The starting design is a 112-residue nanobody, modelled against the strands and neighbouring loops of an acetyltransferase from Burkholderiales.

Target: MLARHTLIDYDREMALVAVYKERAPARDGEFSEAEHMIGVSRYIANPDLTSCEFSLVVDDKFNGQGLGSRLMLSIMDVARHKGLSEIDGLALVNNASILKLIKNLGFQIQTCAEGPDFKLCRKTL

Starting binder: EVQLVESGGGLVQAGGSLRLSCVASGIGANVDVMAWYRQPPGNERDWVATIALSDIKYADSVKGRFTVSRDNAKNTLYLQMNSLEPEDTATYYCWDFLRRIWGQGTLVTVSS

The two are predicted to dock like this:
């Protein structure tokens, strides 16, 4: 199994995708590559272009391999190089693995206005 | 700009089934992490299910009865609700974690 990542760039959006590629026969007698997304980190810059919002997801089958940390550190580096000074995102209060990872990366975890089911995770870049 | 629109709600007898849809529209409407929530009349929103990549998680109260699926070509998230109970009566919302947007909701009423 090989993990790879693909960069997608929009005007104010950035995504880092980790993929697993699998070679499979096609119906016409050719081989095709099937890509399986195993992790994504993404940000969308706010209109003030000083802050951005992030998301992170890692396929449960690939937990424990440091993929989430690598995806988050990489997207934060991209945001920093783009001149963004703050990154924040929402996490479910019952998602202990994501909250632990985010806390270990130095984020501040706060209550948020979207409701009691969410925590606001914020960090200066 | 991305918008979320839920549909498929209605009146159904206990034991019945409904399928809800949440359509994400707009340029750049690719969404990675989505959730279904519901708000019973006069109560707070309750988490129902989250889909992230191939991983789907359900609240205990709906596990085994509700199934989430996604059609990426249509940017549509589905909630198949089976064996409905009066306690499932609520307005159902979809939620985009990245963009922090809710849909307008679709009402499900389950009569005993």
């Amino acid at each position: 199994m090989l993990a790879r990542h693909t960069l997608i760039d929009y005007d104010r959006e950035m995504a880092l995708v980790a993929v697993y590629k699998e070679r499979a026969p096609a119906r016409d007698g050719e081989f095709s590559e099937a890509e399986h997304m195993i992790g994504v980190s993404r940000y969308i810059a706010n209109p003030d272009l000083t802050s951005c919002e992030f998301s992170l997801v890692v396929d449960d089958k690939f937990n424990g391999q440091g993929l989430g940390s690598r995806l988050m550190l990489s997207i934060m580096d991209v945001a920093r190089h783009k001149g963004l000074s703050e990154i924040d995102g929402l996490a479910l209060v019952n998602n202990a693995s994501i909250l632990k990872l985010i806390k270990n990366l130095g984020f501040q975890i706060q209550t948020c206005a979207e409701g009691p089911d969410f925590k606001l995770c914020r960090k200066t870049l | 700009e991305v918008q979320l629109v839920e549909s498929g709600g209605g009146l159904v007898q206990a034991g019945g089934s409904l399928r809800l849809s949440c359509v994400a529209s707009g340029i750049g409407a690719n969404v990675d992490v989505m959730a279904w929530y519901r708000q019973p009349p006069g109560n707070e929103r309750d988490w129902v299910a989250t889909i992230a990549l191939s991983d789907i998680k359900y609240a205990d109260s709906v596990k085994g009865r509700f199934t989430v699926s996604r059609d990426n070509a249509k940017n549509t998230l589905y909630l198949q609700m089976n064996s409905l109970e009066p306690e499932d009566t609520a307005t159902y919302y979809c939620w985009d974690f990245l963009r922090r947007i809710w849909g307008q909701g679709t009402l499900v009423t389950v009569s005993s």

Numbering runs sequentially along each chain, not by an antibody scheme. The binder's CDR2 loop lies over the target's Met37, Ile38 and Val57, beside the acidic pair Asp59 and Asp60. CDR1 forms a salt bridge with target Arg42, while CDR3 covers target Leu90, Leu92 and Phe118.

Every structure and outcome here is computed, not measured. Each trial modifies the incumbent, the best design so far, and is compared with it.

## Trial 1: K57G

Q: Binder Lys57, in CDR2, only grazes target Asp60. Is K57G better, worse or a tie?

A: Worse, by prediction, so Lys57 stays. The variant has no reliable pose. So faint a contact hardly explains that, though glycine may loosen the backbone.

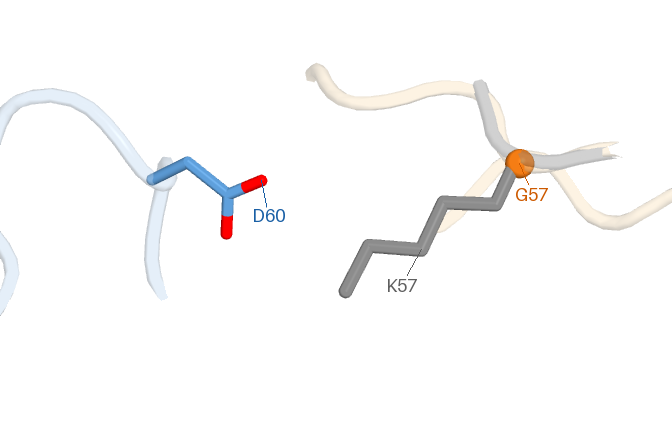
K57G overlaid on the earlier pose, with the old side chain gray, the new residue orange and target Asp60 blue. Dashes in these pictures mark polar contacts in a single prediction; a bond that most other predictions lack is treated as absent in the text.

## Trial 2: F97Y

Q: In CDR3, binder Phe97 rests on target Leu92 and Phe118. Does F97Y make binding tighter, looser or the same?

A: About the same in the model, and the incumbent stands. Tyrosine touches the same residues, apparently finding no partner for its hydroxyl.

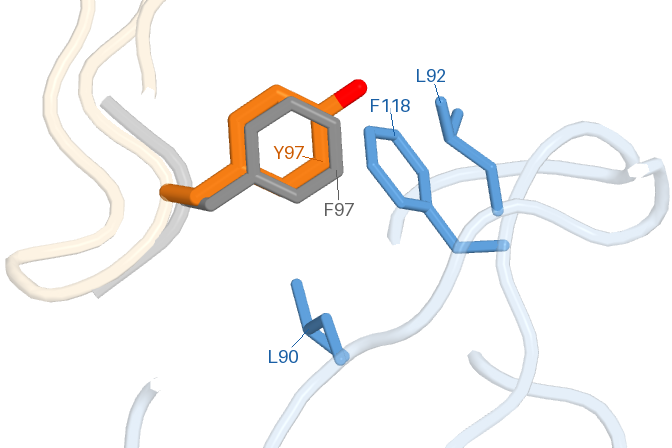
F97Y beside target Leu90, Leu92 and Phe118.

## Trial 3: S54R

Q: Binder Ser54, in CDR2, hydrogen-bonds to target Asp59. Does S54R leave binding unchanged?

A: No, predicted binding goes up, and S54R is kept. Arginine forms a salt bridge with Asp59, so complementing this acidic loop probably helps.

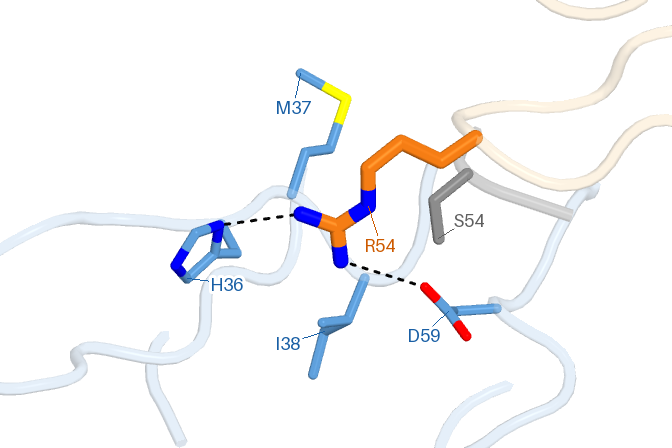
S54R with target His36, Met37, Ile38 and Asp59.

## Trial 4: D55N

Q: Binder Asp55, in CDR2, sits near target Asp59 and Asp60 and hydrogen-bonds to the latter's backbone. Is D55N better, worse or a tie?

A: Better, as computed, and it joins the incumbent. Asparagine keeps that bond and adds others to the target's Val58 backbone and Asp60 side chain. The neutral amide likely also relieves repulsion between like charges.

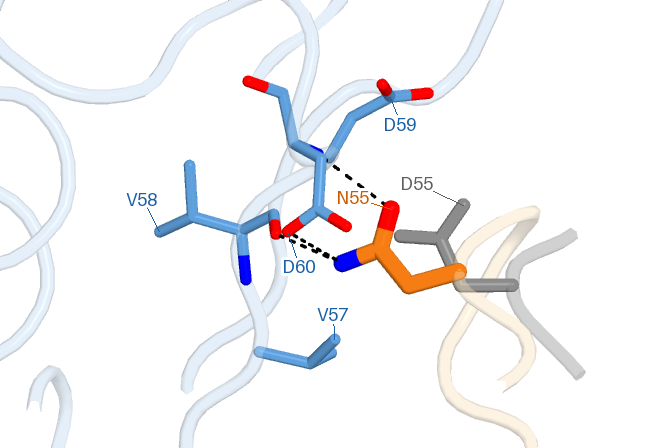
D55N alongside target Val57, Val58, Asp59 and Asp60.

## Trial 5: L53N

Q: Binder Leu53, in CDR2, nestles against target Met37, Ile38, Val57 and Asp59. What is the verdict on L53N: tighter, looser or the same?

A: Far looser, by prediction, so leucine stays. No dependable pose emerges. A polar amide is probably a poor match for this largely hydrophobic patch.

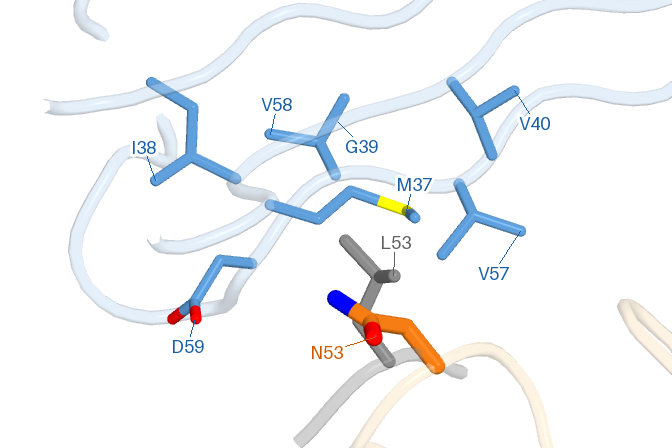
L53N among target Met37, Ile38, Val57 and Asp59.

## Trial 6: A52Y

Q: Binder Ala52, in CDR2, touches target Val57. Is binding unchanged by A52Y?

A: No, modelled binding goes down, and the incumbent holds. Tyrosine reaches target Val57, Asp60 and Leu92, hydrogen-bonding to Asp60. However, binder Asp32 and Asn55 lose hydrogen bonds to target Ser55 and Val58 respectively, so fitting the ring into this pose may cost more than it gains.

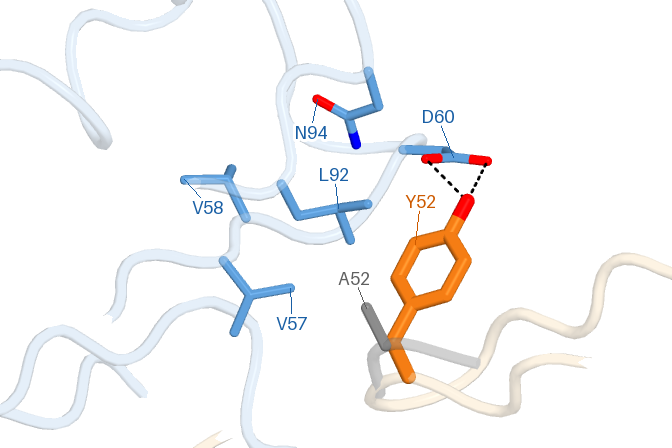
A52Y near target Val57, Asp60 and Leu92.

## Trial 7: R99K

Q: Binder Arg99, in CDR3, leans on target Ile44. Would you tag R99K better, worse or a tie?

A: Far worse in the prediction, and it is dropped. The model cannot place the variant with confidence. Lysine keeps the charge, so this pose may depend on arginine's shape, but the contacts do not explain so large a loss.

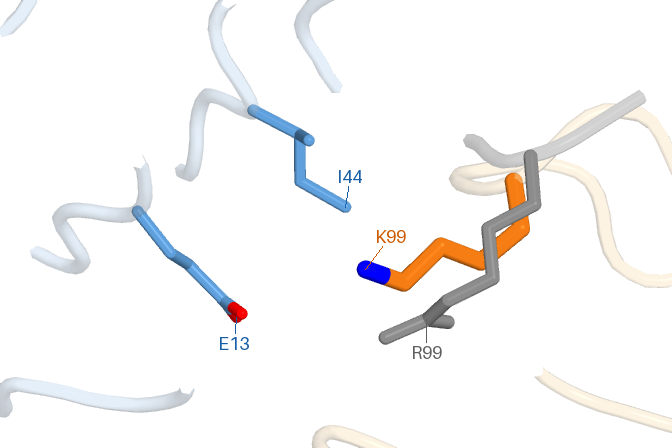
R99K overlaid on the earlier pose, with target Glu13 and Ile44.

## Trial 8: N55R

Q: Binder Asn55 touches target Asp59 and hydrogen-bonds to Val58 and Asp60. Is binding with N55R tighter, looser or the same?

A: Predicted binding is far looser, so Asn55 stays. There is no trustworthy pose. Despite its complementary charge, arginine may be too long to reproduce the amide's close backbone bonds.

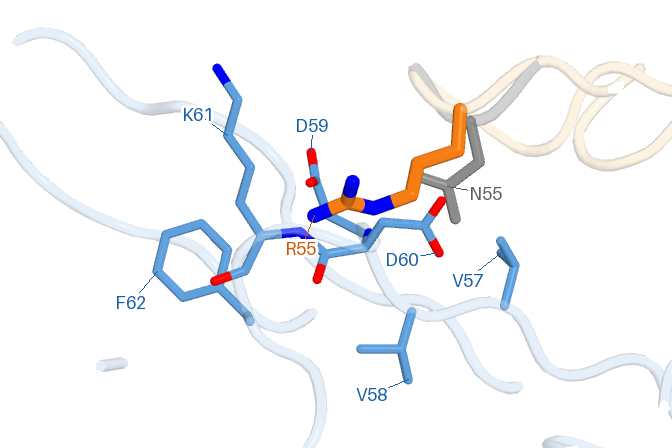
N55R overlaid on the earlier pose, beside target Val58, Asp59 and Asp60.

## Trial 9: A52Y, F97Y and L98F

Q: Binder Ala52 touches target Val57, and binder Phe97 meets Leu92 and Phe118. Binder Leu98, in CDR3, lies against target Arg42, Ile44, Phe54 and Ser55. Do A52Y, F97Y and L98F together leave binding unchanged?

A: No, predicted binding rises, and all three substitutions carry forward. The pose shifts. Tyr52 contacts target Val57, Leu92 and Asn94 and hydrogen-bonds to Asp60. Tyr97 sits against target Ser55, Leu90 and Phe118, bonding to the backbones of Leu56 and Leu90. Phe98 covers target Val40, Arg42, Ser55 and Val57.

Binder framework residues Tyr37 and Trp47 gain contacts with target Glu114 and Gly115, while binder Asp32 loses its salt bridge. Neither tyrosine helps alone in earlier trials, so the new seating may be what suits them, but this trial cannot apportion credit.

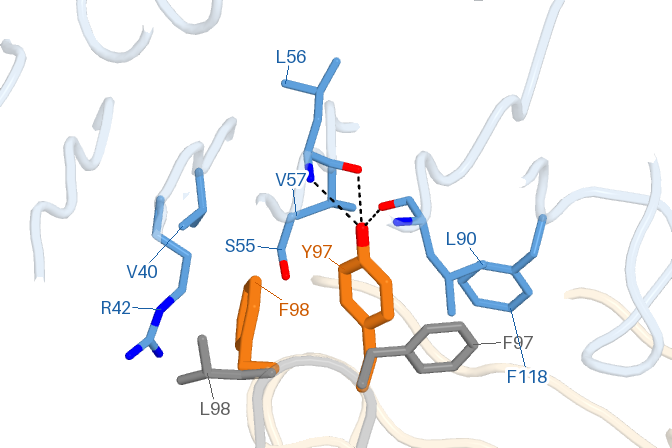
L98F and F97Y, with the old binder overlaid on the new pose, near target Val40, Arg42, Ser55, Leu56 and Leu90.

## Trial 10: Y97F

Q: Binder Tyr97 hydrogen-bonds to the target backbone at Leu56 and Leu90. Is Y97F better, worse or a tie?

A: Worse, as modelled, so tyrosine stays. Phenylalanine retains similar packing but cannot make those bonds, suggesting that the hydroxyl matters in this pose.

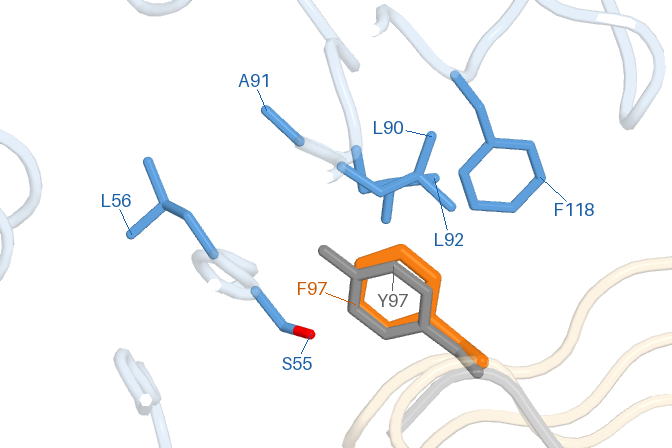
Y97F with target Ser55, Leu56, Leu90 and Phe118.

## Trial 11: Y52V

Q: Binder Tyr52 spans target Val57, Asp60, Leu92 and Asn94. Does Y52V bind tighter, looser or the same?

A: Far looser, by prediction, and Tyr52 remains. Valine touches only Leu92, and binder Asn55 loses its bond to the target's Asp60 backbone. The shifted pose seems to need tyrosine's reach and polar tip.

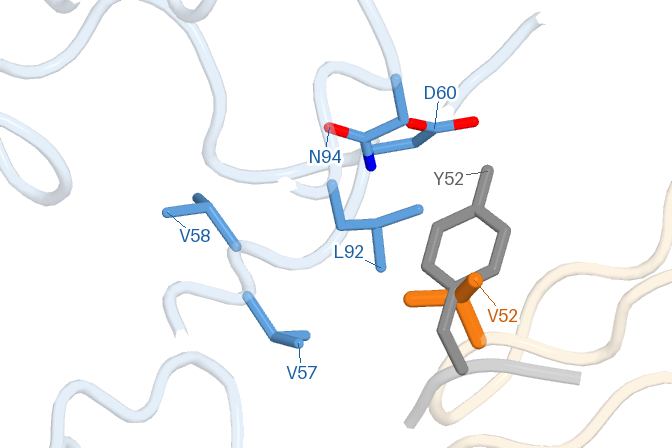
Y52V beside target Val57, Asp60, Leu92 and Asn94.

## Trial 12: R99G

Q: Binder Arg99 now lies close to target Arg42. Does R99G leave binding unchanged?

A: No, computed binding goes up, making this the incumbent. Glycine has no consistent target contact, but the backbone of binder Phe98 gains a hydrogen bond to Arg42. Relief of charge repulsion is a likely reason. R99K, by contrast, keeps the charge and comes before the pose shift.

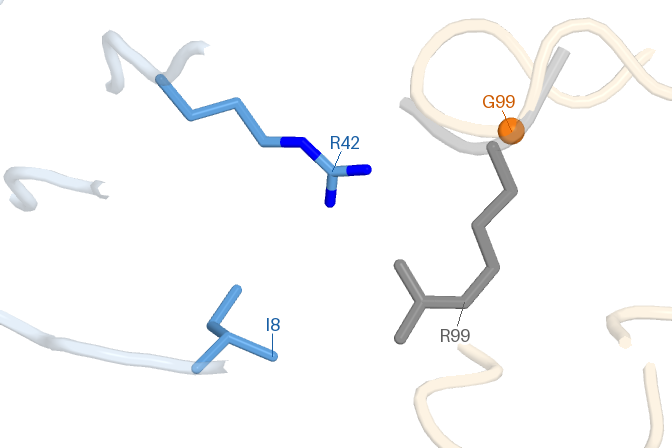
R99G with target Ile8 and Arg42.

## Trial 13: R100L

Q: Binder Arg100, in CDR3, forms a salt bridge with target Glu53, hydrogen-bonds to Ser55 and the Phe54 backbone, and touches Leu90. Is R100L better, worse or a tie?

A: Far worse in the model, so arginine stays. Leucine preserves only the Leu90 contact, and losing the polar network probably accounts for the drop.

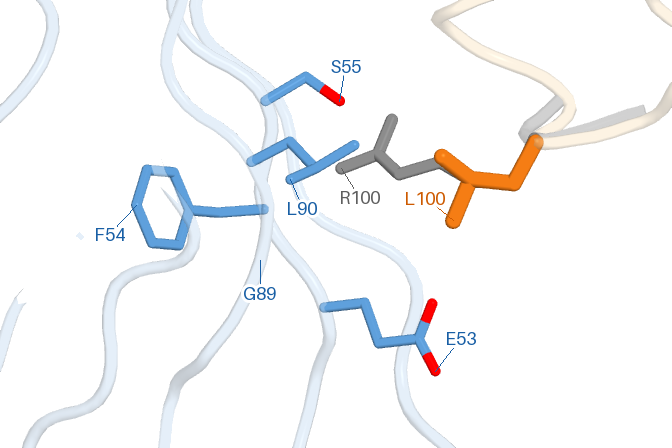
R100L near target Glu53, Phe54, Ser55 and Leu90.

## Trial 14: L53Q

Q: Binder Leu53 still sits against target Met37, Ile38, Val57 and Asp59. What is the verdict on L53Q: tighter, looser or the same?

A: Far looser, as predicted, and the incumbent stands. No convincing pose is found. Glutamine is longer than asparagine yet also fails, pointing to polarity as the likely problem.

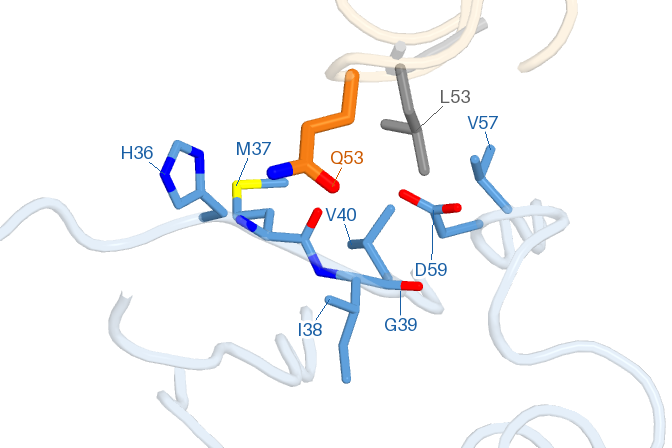
L53Q among target Met37, Ile38, Val57 and Asp59.

## Trial 15: V33I, L53A and Y97R

Q: Binder Val33, in CDR1, touches target Val57. Binder Leu53 covers the target's Met37 patch, and binder Tyr97 bonds to target Leu56 and Leu90. Is binding unchanged by V33I, L53A and Y97R together?

A: No, predicted binding falls sharply, and none is kept. The variant lacks a reliable pose. Shrinking Leu53 or replacing the Tyr97 ring with a charge could be responsible, but the three effects cannot be separated.

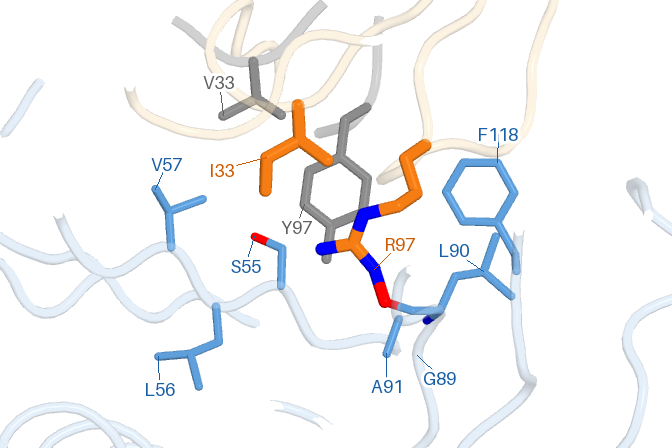
Y97R and V33I with target Ser55, Leu56, Val57, Leu90 and Phe118.

## Trial 16: N55E

Q: Binder Asn55 rests against target Asp60 and hydrogen-bonds to its backbone. Is N55E better, worse or a tie?

A: Far worse, by prediction, so Asn55 stays. Glutamate still touches Asp60 but brings a like charge, and binder Tyr52 and Tyr37 lose their hydrogen bonds to target Asp60 and Glu114. Repulsion probably unsettles the wider interface.

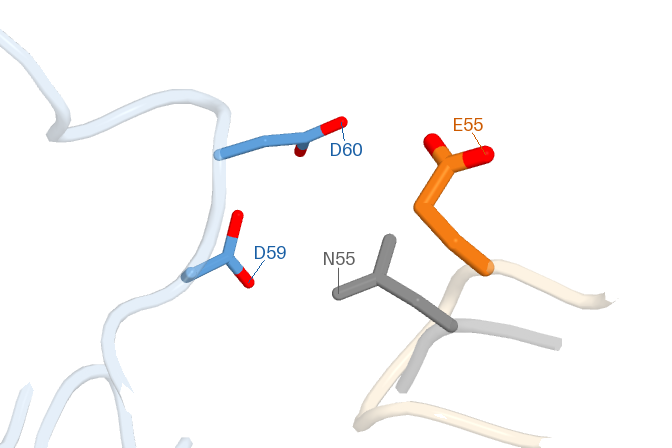
N55E beside target Asp59 and Asp60.

## What this target wants

The best design overall is the incumbent from trial 12, carrying A52Y, S54R, D55N, F97Y, L98F and R99G. It is predicted to bind far better than the start, with a confidently modelled interface.

Final binder: EVQLVESGGGLVQAGGSLRLSCVASGIGANVDVMAWYRQPPGNERDWVATIYLRNIKYADSVKGRFTVSRDNAKNTLYLQMNSLEPEDTATYYCWDYFGRIWGQGTLVTVSS

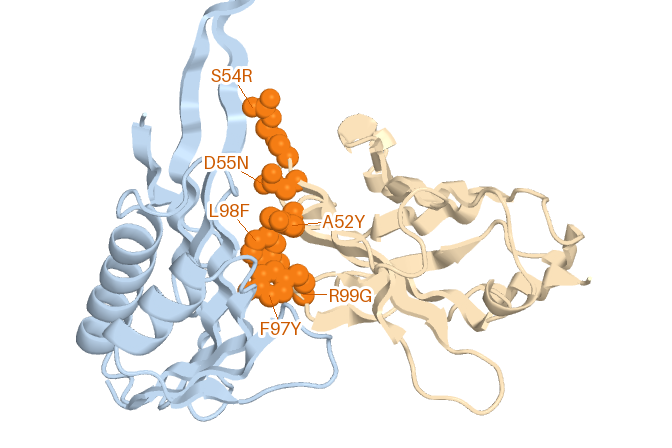
The final complex, with the target pale blue, the binder pale orange and side chains that differ from the start as orange spheres.

In the binder's CDR2, the predictions favor hydrophobic leucine at 53 against target Met37, Ile38 and Val57, and a short, neutral amide at 55 for the target's Asp60 backbone. Arginine is preferred to serine at 54, although it ends up against target His36 without its earlier salt bridge.

They also favor Tyr52, Tyr97 and Phe98 as a set on the binder. In the shifted pose, both tyrosines combine packing with hydrogen bonds, while Phe98 is never tested alone. Binder Arg100 supplies the charge for target Glu53, and in this pose glycine suits position 99 better than arginine. Binder Val33, Tyr37, Trp47 and Trp95 complete the interface, along with Lys57, which now pairs with target Asp117.

The predictions argue against polar amides at binder position 53, either charge at 55, glycine at 57 and leucine at 100. In the final pose, they also disfavor valine at 52, losing the hydroxyl at 97, and a positive charge beside target Arg42.